Side-chain changes in a minibinder against Vogesella YcgR

A binder at this site had to cover a chemically mixed surface, where aromatic and aliphatic side chains on strands lay beside polar and charged loops. Burying nonpolar groups is generally favorable, but burying polar ones costs them their water and calls for replacement partners. The target was the flagellar brake protein YcgR from Vogesella, possibly a single domain of it, and the binder was a three-helix minibinder of 67 residues. All structures and outcomes here were model predictions, and experiments might show different effects on binding.

Target sequence: MTEHTPPRANSPQQAELARFTISSPLEIQQHLRSLAELKQAVTVFSNKGNTFIVTRLWAVDADNDRLVFGLSADENANRHLLASERNVMVSSPAGIKMQFICGPAEEVEYEGRRAVAMAIPDKIIRLQRREFFRINTPPIKQVWCRLPAHPGRMLPLFDISLGGMSLTLAADQHDWLQAGEKLERVEVDLPEAGLLQVGLEVLHVIPVLGLAGHEHYRAGCAFADMNMARESLLQRYITHLERERRALVR

Starting binder: DDEIDDELESEKIAEKFFNYIEELNKKSEDDDDDDDDDLERQQSIIRKFFSSMSDEELEFLFSFFFN

Here is the predicted structure of the unmutated complex.
């Protein structure tokens, strides 16, 4: 009796993934080329050894039906990847969840460098989960969030949307915010729009890459007490940022 | 129903991981460094993230990606 495990398309998790599955070969290649062009980090999970590497997609070689990824400095993880029958790629380009499975990898040389090649997958999952577009605040004209529970403490905004914002913490500020923390009223003077006073829930605090390798952290926060007045104020600020970005591109 | 609860927990853990890698991939607008040793640093940070997870949480995450 052959073992056969049919797909479980009726689970909530499987149903959600099926809605966002792309199976068109031309669309798949287009999205994968975009992933490579954006130089987005890709985490590759290998089923042998339960290991992973972080790499980038270097090329989509459609003529040879292959994707080319770099290898990592972790030779043990590279060996597990090369020995694996299934490799799962996970990335979040521009906030879009991307996930796809490739089969076995072959070590190759690409433009003089060690690399791995895998067949182009038959499907990818591409999920835009964010209801609101996030826009970065200008790094030169910092916008500061004042924390009333900690007088004298201010943190710069990194990005903002109608649903939340993220804050940057320096290495010595890591303990200023913790995941799960609720801040009753923070204060942000939004240029051209006015003072925003709003509650925040800290969803996560994650170490991130700093300039010149300096360690810092990002606190991702959701707005806790949004109303129409606060939403209008945010919309005015986001519109202002969009105009500034268009002016800079000129 | 126990299977539904496990699938919801797997989804929550996977979403936590996706939020984590999304934040790691964001670049400051003044950052023009594009392909040096950044990947090795990200791999080290992700390894620390996995080290902070319980065995049950890791099982849920790997199950989500491979099933």
């Amino acid at each position: 009796m052959t073992e056969h495990t049919p797909p479980r398309a009726n689970s909530p998790q499987q149903a959600e993934l099926a809605r966002f599955t792309i199976s068109s070969p031309l669309e798949i290649q287009q999205h994968l080329r975009s992933l490579a062009e954006l130089k987005q980090a890709v985490t590759v999970f290998s089923n042998k050894g339960n290991t992973f590497i972080v790499t980038r997609l270097w090329a989509v070689d459609a003529d040879n039906d292959r994707l080319v990824f770099g290898l990592s400095a972790d030779e043990n993880a590279n060996r597990h990847l090369l020995a694996s029958e299934r490799n799962v790629m996970v990335s979040s380009p521009a906030g879009i969840k991307m996930q796809f499975i490739c089969g076995p990898a072959e070590e190759v040389e690409y433009e003089g460098r060690r690399a791995v090649a895998m067949a182009i997958p038959d499907k990818i999952i591409r999920l835009q989960r964010r209801e609101f577009f996030r826009i970065n605040t200008p790094p030169i004209k910092q916008v500061w969030c004042r924390l009333p529970a900690h007088p004298g403490r201010m943190l710069p905004l990194f990005d903002i949307s109608l649903g939340g914002m993220s804050l940057t913490l320096a290495a010595d500020q890591h303990d200023w915010l913790q995941a799960g923390e609720k801040l009753e009223r923070v204060e942000v003077d939004l240029p051209e729009a006015g003072l925003l006073q709003v509650g925040l829930e800290v969803l996560h605090v994650i170490p991130v890459l700093g300039l010149a390798g300096h360690e810092h952290y990002r606190a991702g926060c959701a707005f806790a007490d949004m109303n129409m007045a606060r939403e209008s104020l945010l919309q005015r600020y986001i519109t202002h940022l969009e105009r500034e970005r268009r002016a800079l591109v000129r | 129903d126990d299977e539904i609860d496990d699938e919801l927990e797997s989804e929550k853990i996977a979403e936590k991981f996706f939020n984590y890698i999304e934040e790691l991939n964001k670049k400051s607008e003044d950052d023009d460094d594009d392909d040096d040793d950044d990947l090795e640093r990200q791999q080290s940070i992700i390894r620390k993230f996995f080290s902070s997870m319980s065995d049950e949480e890791l099982e849920f995450l790997f199950s989500f990606f491979f099933n």

Each trial changed the best binder so far, called the parent sequence, and was compared with it.

Trial 1. F17D/F18D/Y20R/F66Y was far less likely to bind, by the model, and no reliable complex emerged. In the parent, binder Phe17 and Phe18 of helix 1 shared a patch around target Val90, Tyr20 lay against target Ile206, and Phe66 of helix 3 covered target Phe45 and Val88. Placing charges on nonpolar surface probably cost both packing and hydration, although no single change could be blamed.

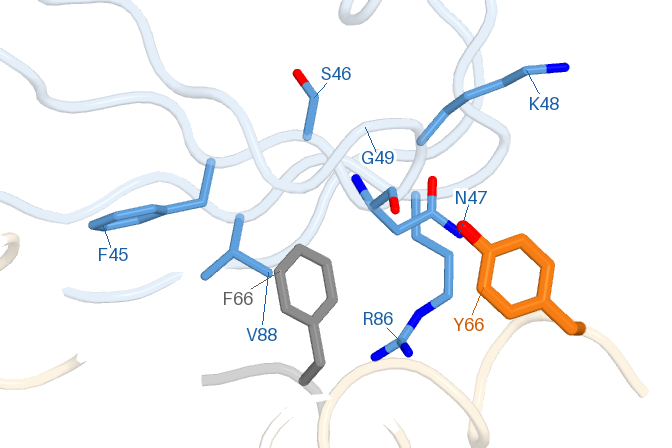
F66Y overlaid on the parent's pose near target Phe45, Arg86 and Val88, with the old side chain gray, the new one orange and target residues blue. The close-ups each come from a single predicted structure, whose polar contacts are dashed; the text goes by what most predictions agree on, which may be fewer bonds.

Trial 2. D35E left the score about level. Binder Asp35 in helix 2 had rested against target Arg56, and the longer glutamate kept that contact while adding a salt bridge. Helix 1 also gained polar contacts with target Arg129. Such pairs may earn little when water competes for them, and the change was not kept.

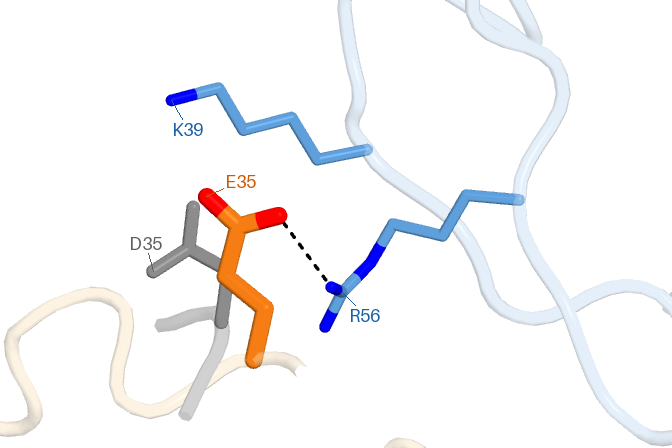
D35E with target Lys39 and Arg56.

Trial 3. E7D made no appreciable difference to predicted binding. Binder Glu7, early in helix 1, had only grazed target Ser11 and Gln13, and the shorter aspartate made no lasting contact. There had apparently been little to lose, and the parent stayed.

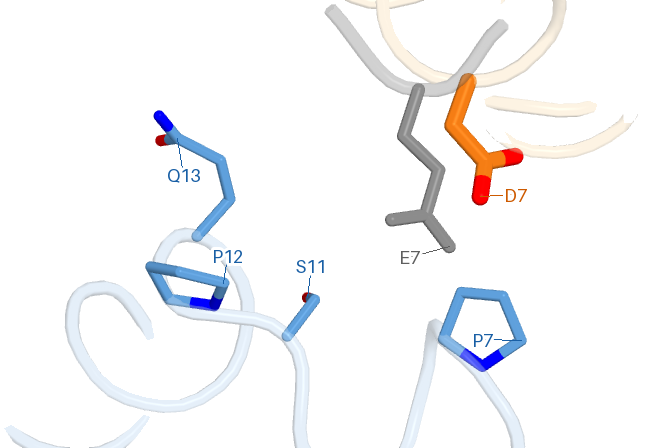
E7D with target Ser11, Pro12 and Gln13.

Trial 4. With E40Y, the binder was about as likely to bind as before, by the model. Glutamate and tyrosine at this helix 2 position both merely brushed target Ala73, so the ring found little to cover. Elsewhere, binder Phe65 lost contact with target Val88, and Phe66 with target Arg86, at no evident net cost. The change was dropped.

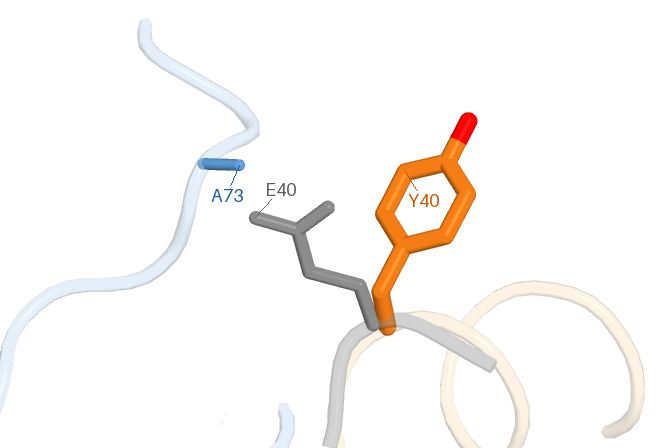
E40Y beside target Ala73.

Trial 5. E7Y was neither superior nor inferior by the score. The tyrosine lay against target Gln13 more fully than the glutamate had. Meanwhile, binder Glu15 lost its salt bridge to target Lys97, and binder Lys27 no longer sat near the like charge of target Arg56. These shifts may have offset one another, and Glu7 remained.

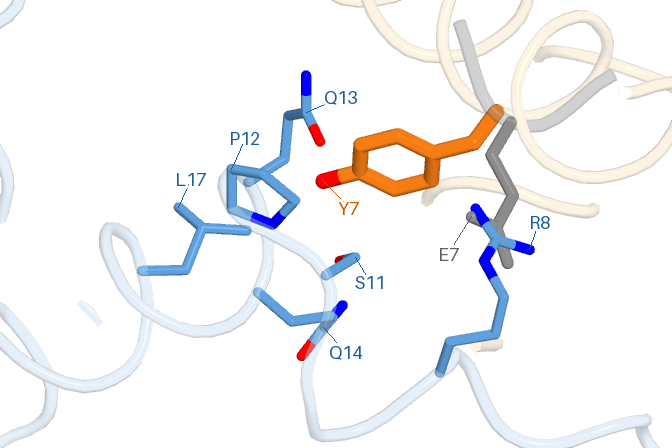
E7Y with target Ser11, Gln13, Gln14 and Leu17.

Trial 6. I21R alone made the binder far inferior by the score, leaving no dependable binding pose. Binder Ile21 in helix 1 had nestled against target Val90, Ser91 and Ser92. Arginine is longer and needs water or polar partners around its charged tip, so it probably could not occupy the same space comfortably. The parent kept its compact, nonpolar isoleucine.

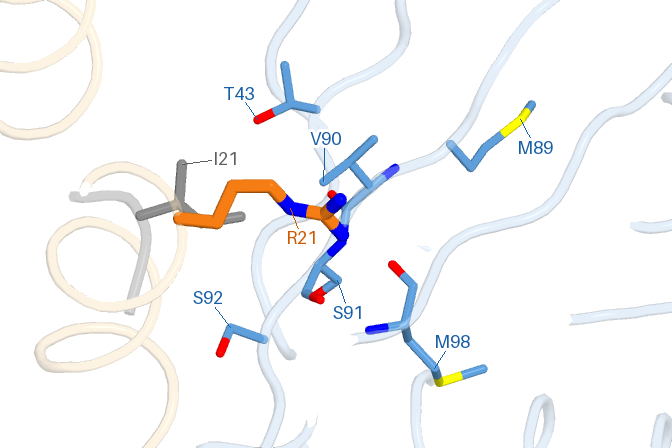
I21R overlaid on the parent's pose, with target Thr43, Val90, Ser91 and Ser92.

Trial 7. The model rated K27I/E40P/F62L/F64L much less likely to bind and could not place it with confidence. In helix 3, binder Phe62 had contacted target Phe45 and Asn50, while Phe64 met target Gln13. Leucines offer less flat surface than those rings, and proline at position 40 could have distorted helix 2. Either effect might have outweighed any relief from removing the binder's Lys27 charge near target Arg56. The set was discarded.

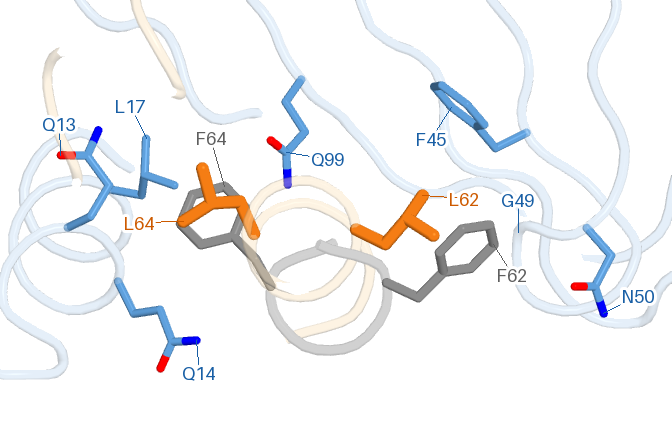
F62L and F64L with target Gln13, Phe45 and Asn50.

Trial 8. E23A/E40Y/R47F/F50Q fell far below the parent by the score, with no credible pose. Binder Glu23 had lain against target His204, Ile206 and Arg218. In helix 2, binder Arg47 had paired with target Asp74, and Phe50 had touched target Phe45 and Phe52. Since E40Y had been neutral alone, suspicion fell on the other changes, which shortened a contacting side chain, removed a salt bridge and set a polar amide against aromatic rings. None was retained.

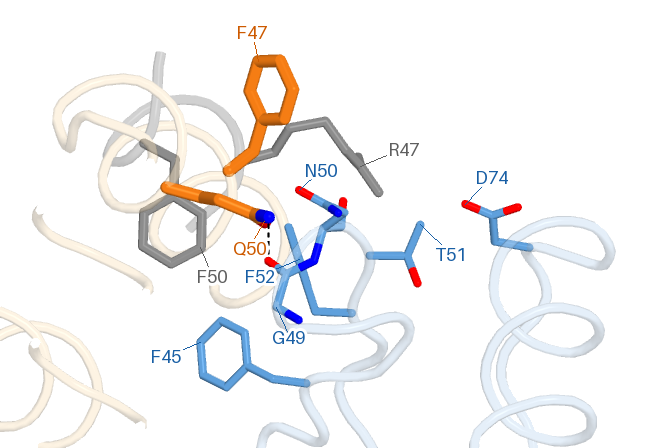
F50Q and R47F with target Phe45, Phe52 and Asp74.

Trial 9. F64Y was more likely to bind, by the model. The binder's ring in helix 3 still rested on target Gln13, and the tyrosine gained a hydrogen bond to target Lys97. A hydroxyl plausibly suited these polar surroundings because it added a partner without sacrificing packing. This variant became the parent sequence.

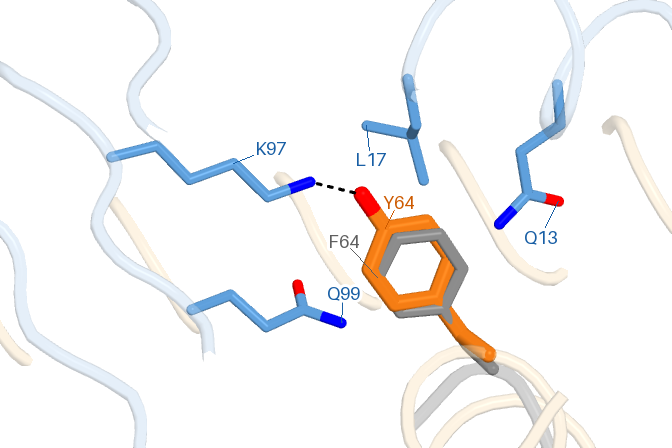
F64Y with target Gln13, Leu17, Lys97 and Gln99.

Trial 10. N19D scored much the same as the new parent. Binder Asn19 in helix 1 had hydrogen-bonded to target Arg129, whereas aspartate formed salt bridges with Arg129 and Arg130, and both touched target His204. However, binder Asp38 lost its salt bridge to target Arg56, perhaps cancelling any benefit. Asn19 stayed.

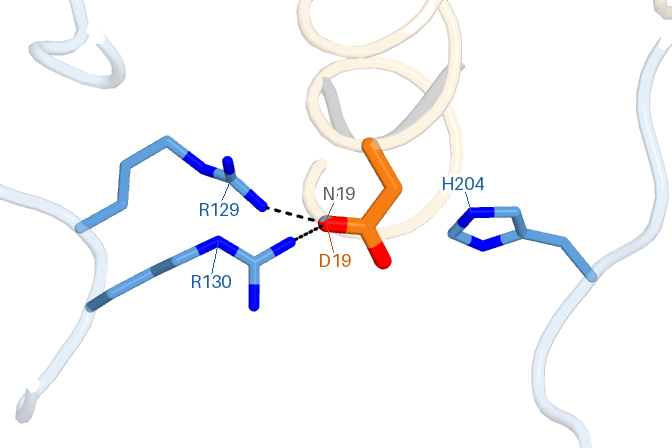
N19D with target Arg129, Arg130 and His204.

Trial 11. F18Y/E22D/K27Q/F50V proved superior by the score and became the parent sequence, with Tyr64 retained. Binder Tyr18 preserved the ring's packing on target Val90 and Lys97 and added a hydrogen bond to target Gln99. Binder Asp22 hydrogen-bonded to target Ser92, replacing the glutamate's salt bridges to Arg129 and Arg130. Where binder Lys27 had sat near the positive target Arg56, neutral Gln27 touched target Val208 and hydrogen-bonded to the backbone of Pro207 and Leu209. Binder Val50 held on to target Phe52 but not Phe45, which binder Leu61 now reached. New hydrogen bonds and reduced repulsion could explain the gain despite some lost contacts, but the credit belonged to the set as a whole.

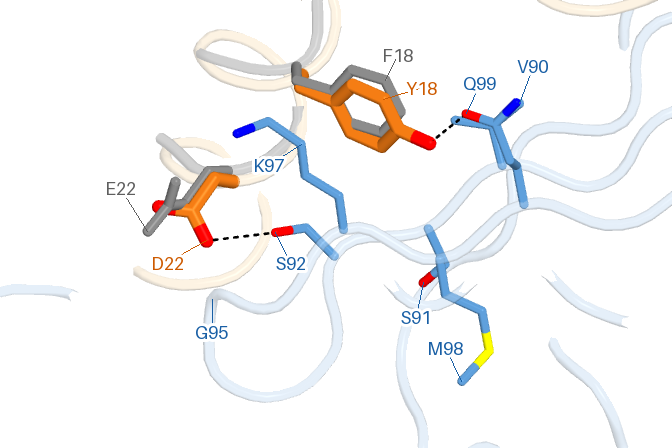
F18Y and E22D with target Val90, Ser92, Lys97 and Gln99.

Trial 12. For L24V/Q27L/R41L/Y64I, binding became far less likely, by the model, and the pose was uncertain. Binder Leu24 had only skimmed target Ile206 and Pro207, and Arg41 had leaned on target Leu209. Leucine at position 27 could not reproduce the glutamine's side-chain hydrogen bonds, while isoleucine at 64 removed the ring lying on target Gln13. Aliphatic groups may have been poor matches for these polar partners, though neither change was tested alone. The parent stood.

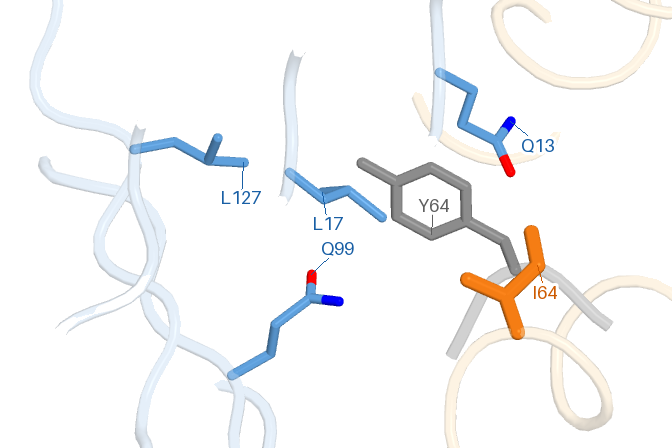
Y64I overlaid on the parent's pose, with target Gln13, Leu17, Gln99 and Leu127.

Trial 13. Y18R/D22N/E23I/F66Y was markedly inferior by the score, yielding no trustworthy complex, and was set aside. Arginine replaced the binder's Tyr18 ring and would have brought positive charge near target Lys97. Isoleucine could not maintain binder Glu23's salt bridge to target Arg218, although asparagine at 22 might still have bonded to target Ser92. F66Y altered the ring covering target Phe45 and Val88, but as in trial 1, the accompanying changes obscured its own effect.

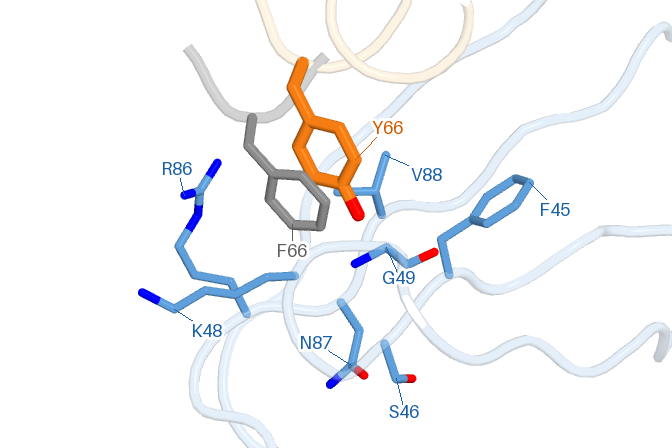
F66Y with target Phe45, Ser46, Arg86 and Val88.

Trial 14. Predicted binding was essentially unchanged by D6Y. Neither aspartate nor tyrosine at this position near the start of helix 1 made sustained contact with the target, which probably explained the indifference. Binder Phe62 lost contact with target Asn50 without an apparent penalty. The change was not carried forward.

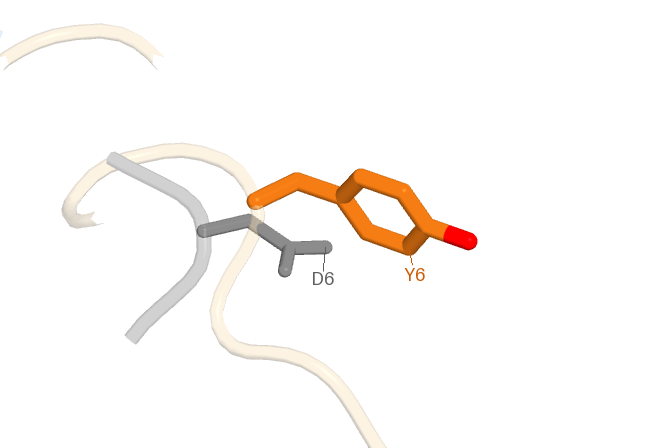
D6Y, with no target residue close enough to be drawn.

Trial 15. By the model, Y18P/E29D/D35E/R47Q was far less likely to bind, and no convincing pose was found. Proline removed binder Tyr18's contacts with target Val90, Lys97 and Gln99 and may have kinked helix 1. Glutamine at 47 could not form the salt bridge to target Asp74. These seemed likelier causes than E29D, at a position barely reaching target Gln40, or D35E, which had been neutral in an earlier parent. The set was rejected.

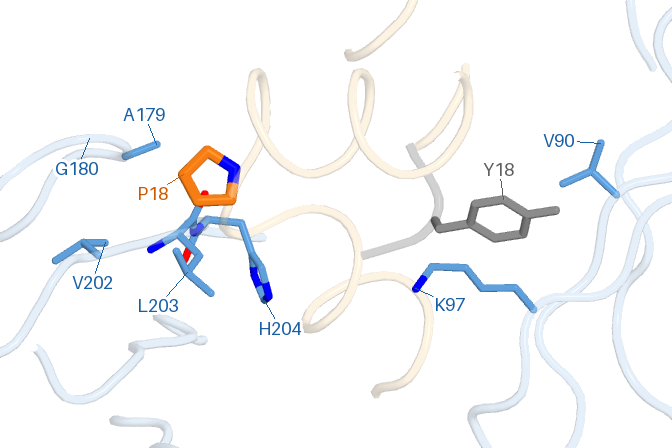
Y18P overlaid on the parent's pose, with target Val90, Lys97 and His204.

The best design was therefore the one from trial 11, carrying F18Y/E22D/K27Q/F50V/F64Y. It was superior to the starting binder by the score, and its interface was predicted with confidence. Its Tyr64 still lay on target Gln13, although the hydrogen bond to Lys97 seen in trial 9 had not persisted.

Final binder: DDEIDDELESEKIAEKFYNYIDELNKQSEDDDDDDDDDLERQQSIIRKFVSSMSDEELEFLFSYFFN

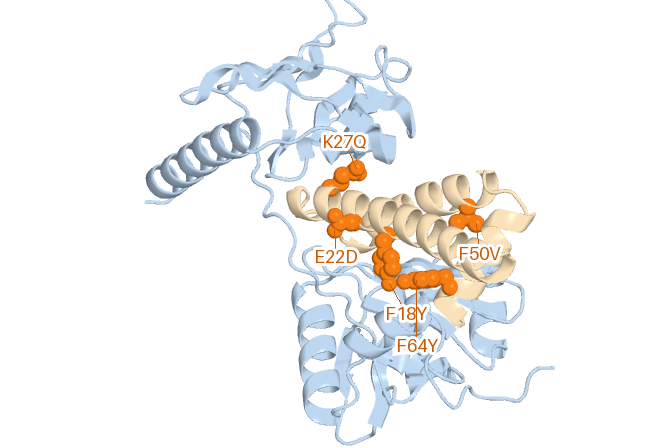
The whole final complex, with the target pale blue, the binder pale orange and side chains that differ from the start shown as orange spheres.

The predictions favored a nonpolar center over target Phe45, Phe52, Val88 and Val90. The binder supplied it with aromatic rings at 17, 18, 62, 65 and 66, aliphatic side chains at 46, 50 and 61, and isoleucine at 21, where the evidence against arginine was direct.

Around that center, they favored polar groups with specific partners. Tyrosine at binder position 64 helped on its own, while tyrosine at 18, aspartate at 22 and glutamine at 27 belonged to a favorable combination. The best design also kept binder Glu23 paired with target Arg218, Arg47 paired with target Asp74, and Gln43 bonded to the backbone of target Phe52 and Val54.

Extra salt bridges from positions 19 and 35, or rings at the peripheral positions 6, 7 and 40, brought no predicted advantage. The predictions argued against charge on the nonpolar patch and, less certainly because those changes came in groups, against prolines within helices and aliphatic replacements at 27 and 64.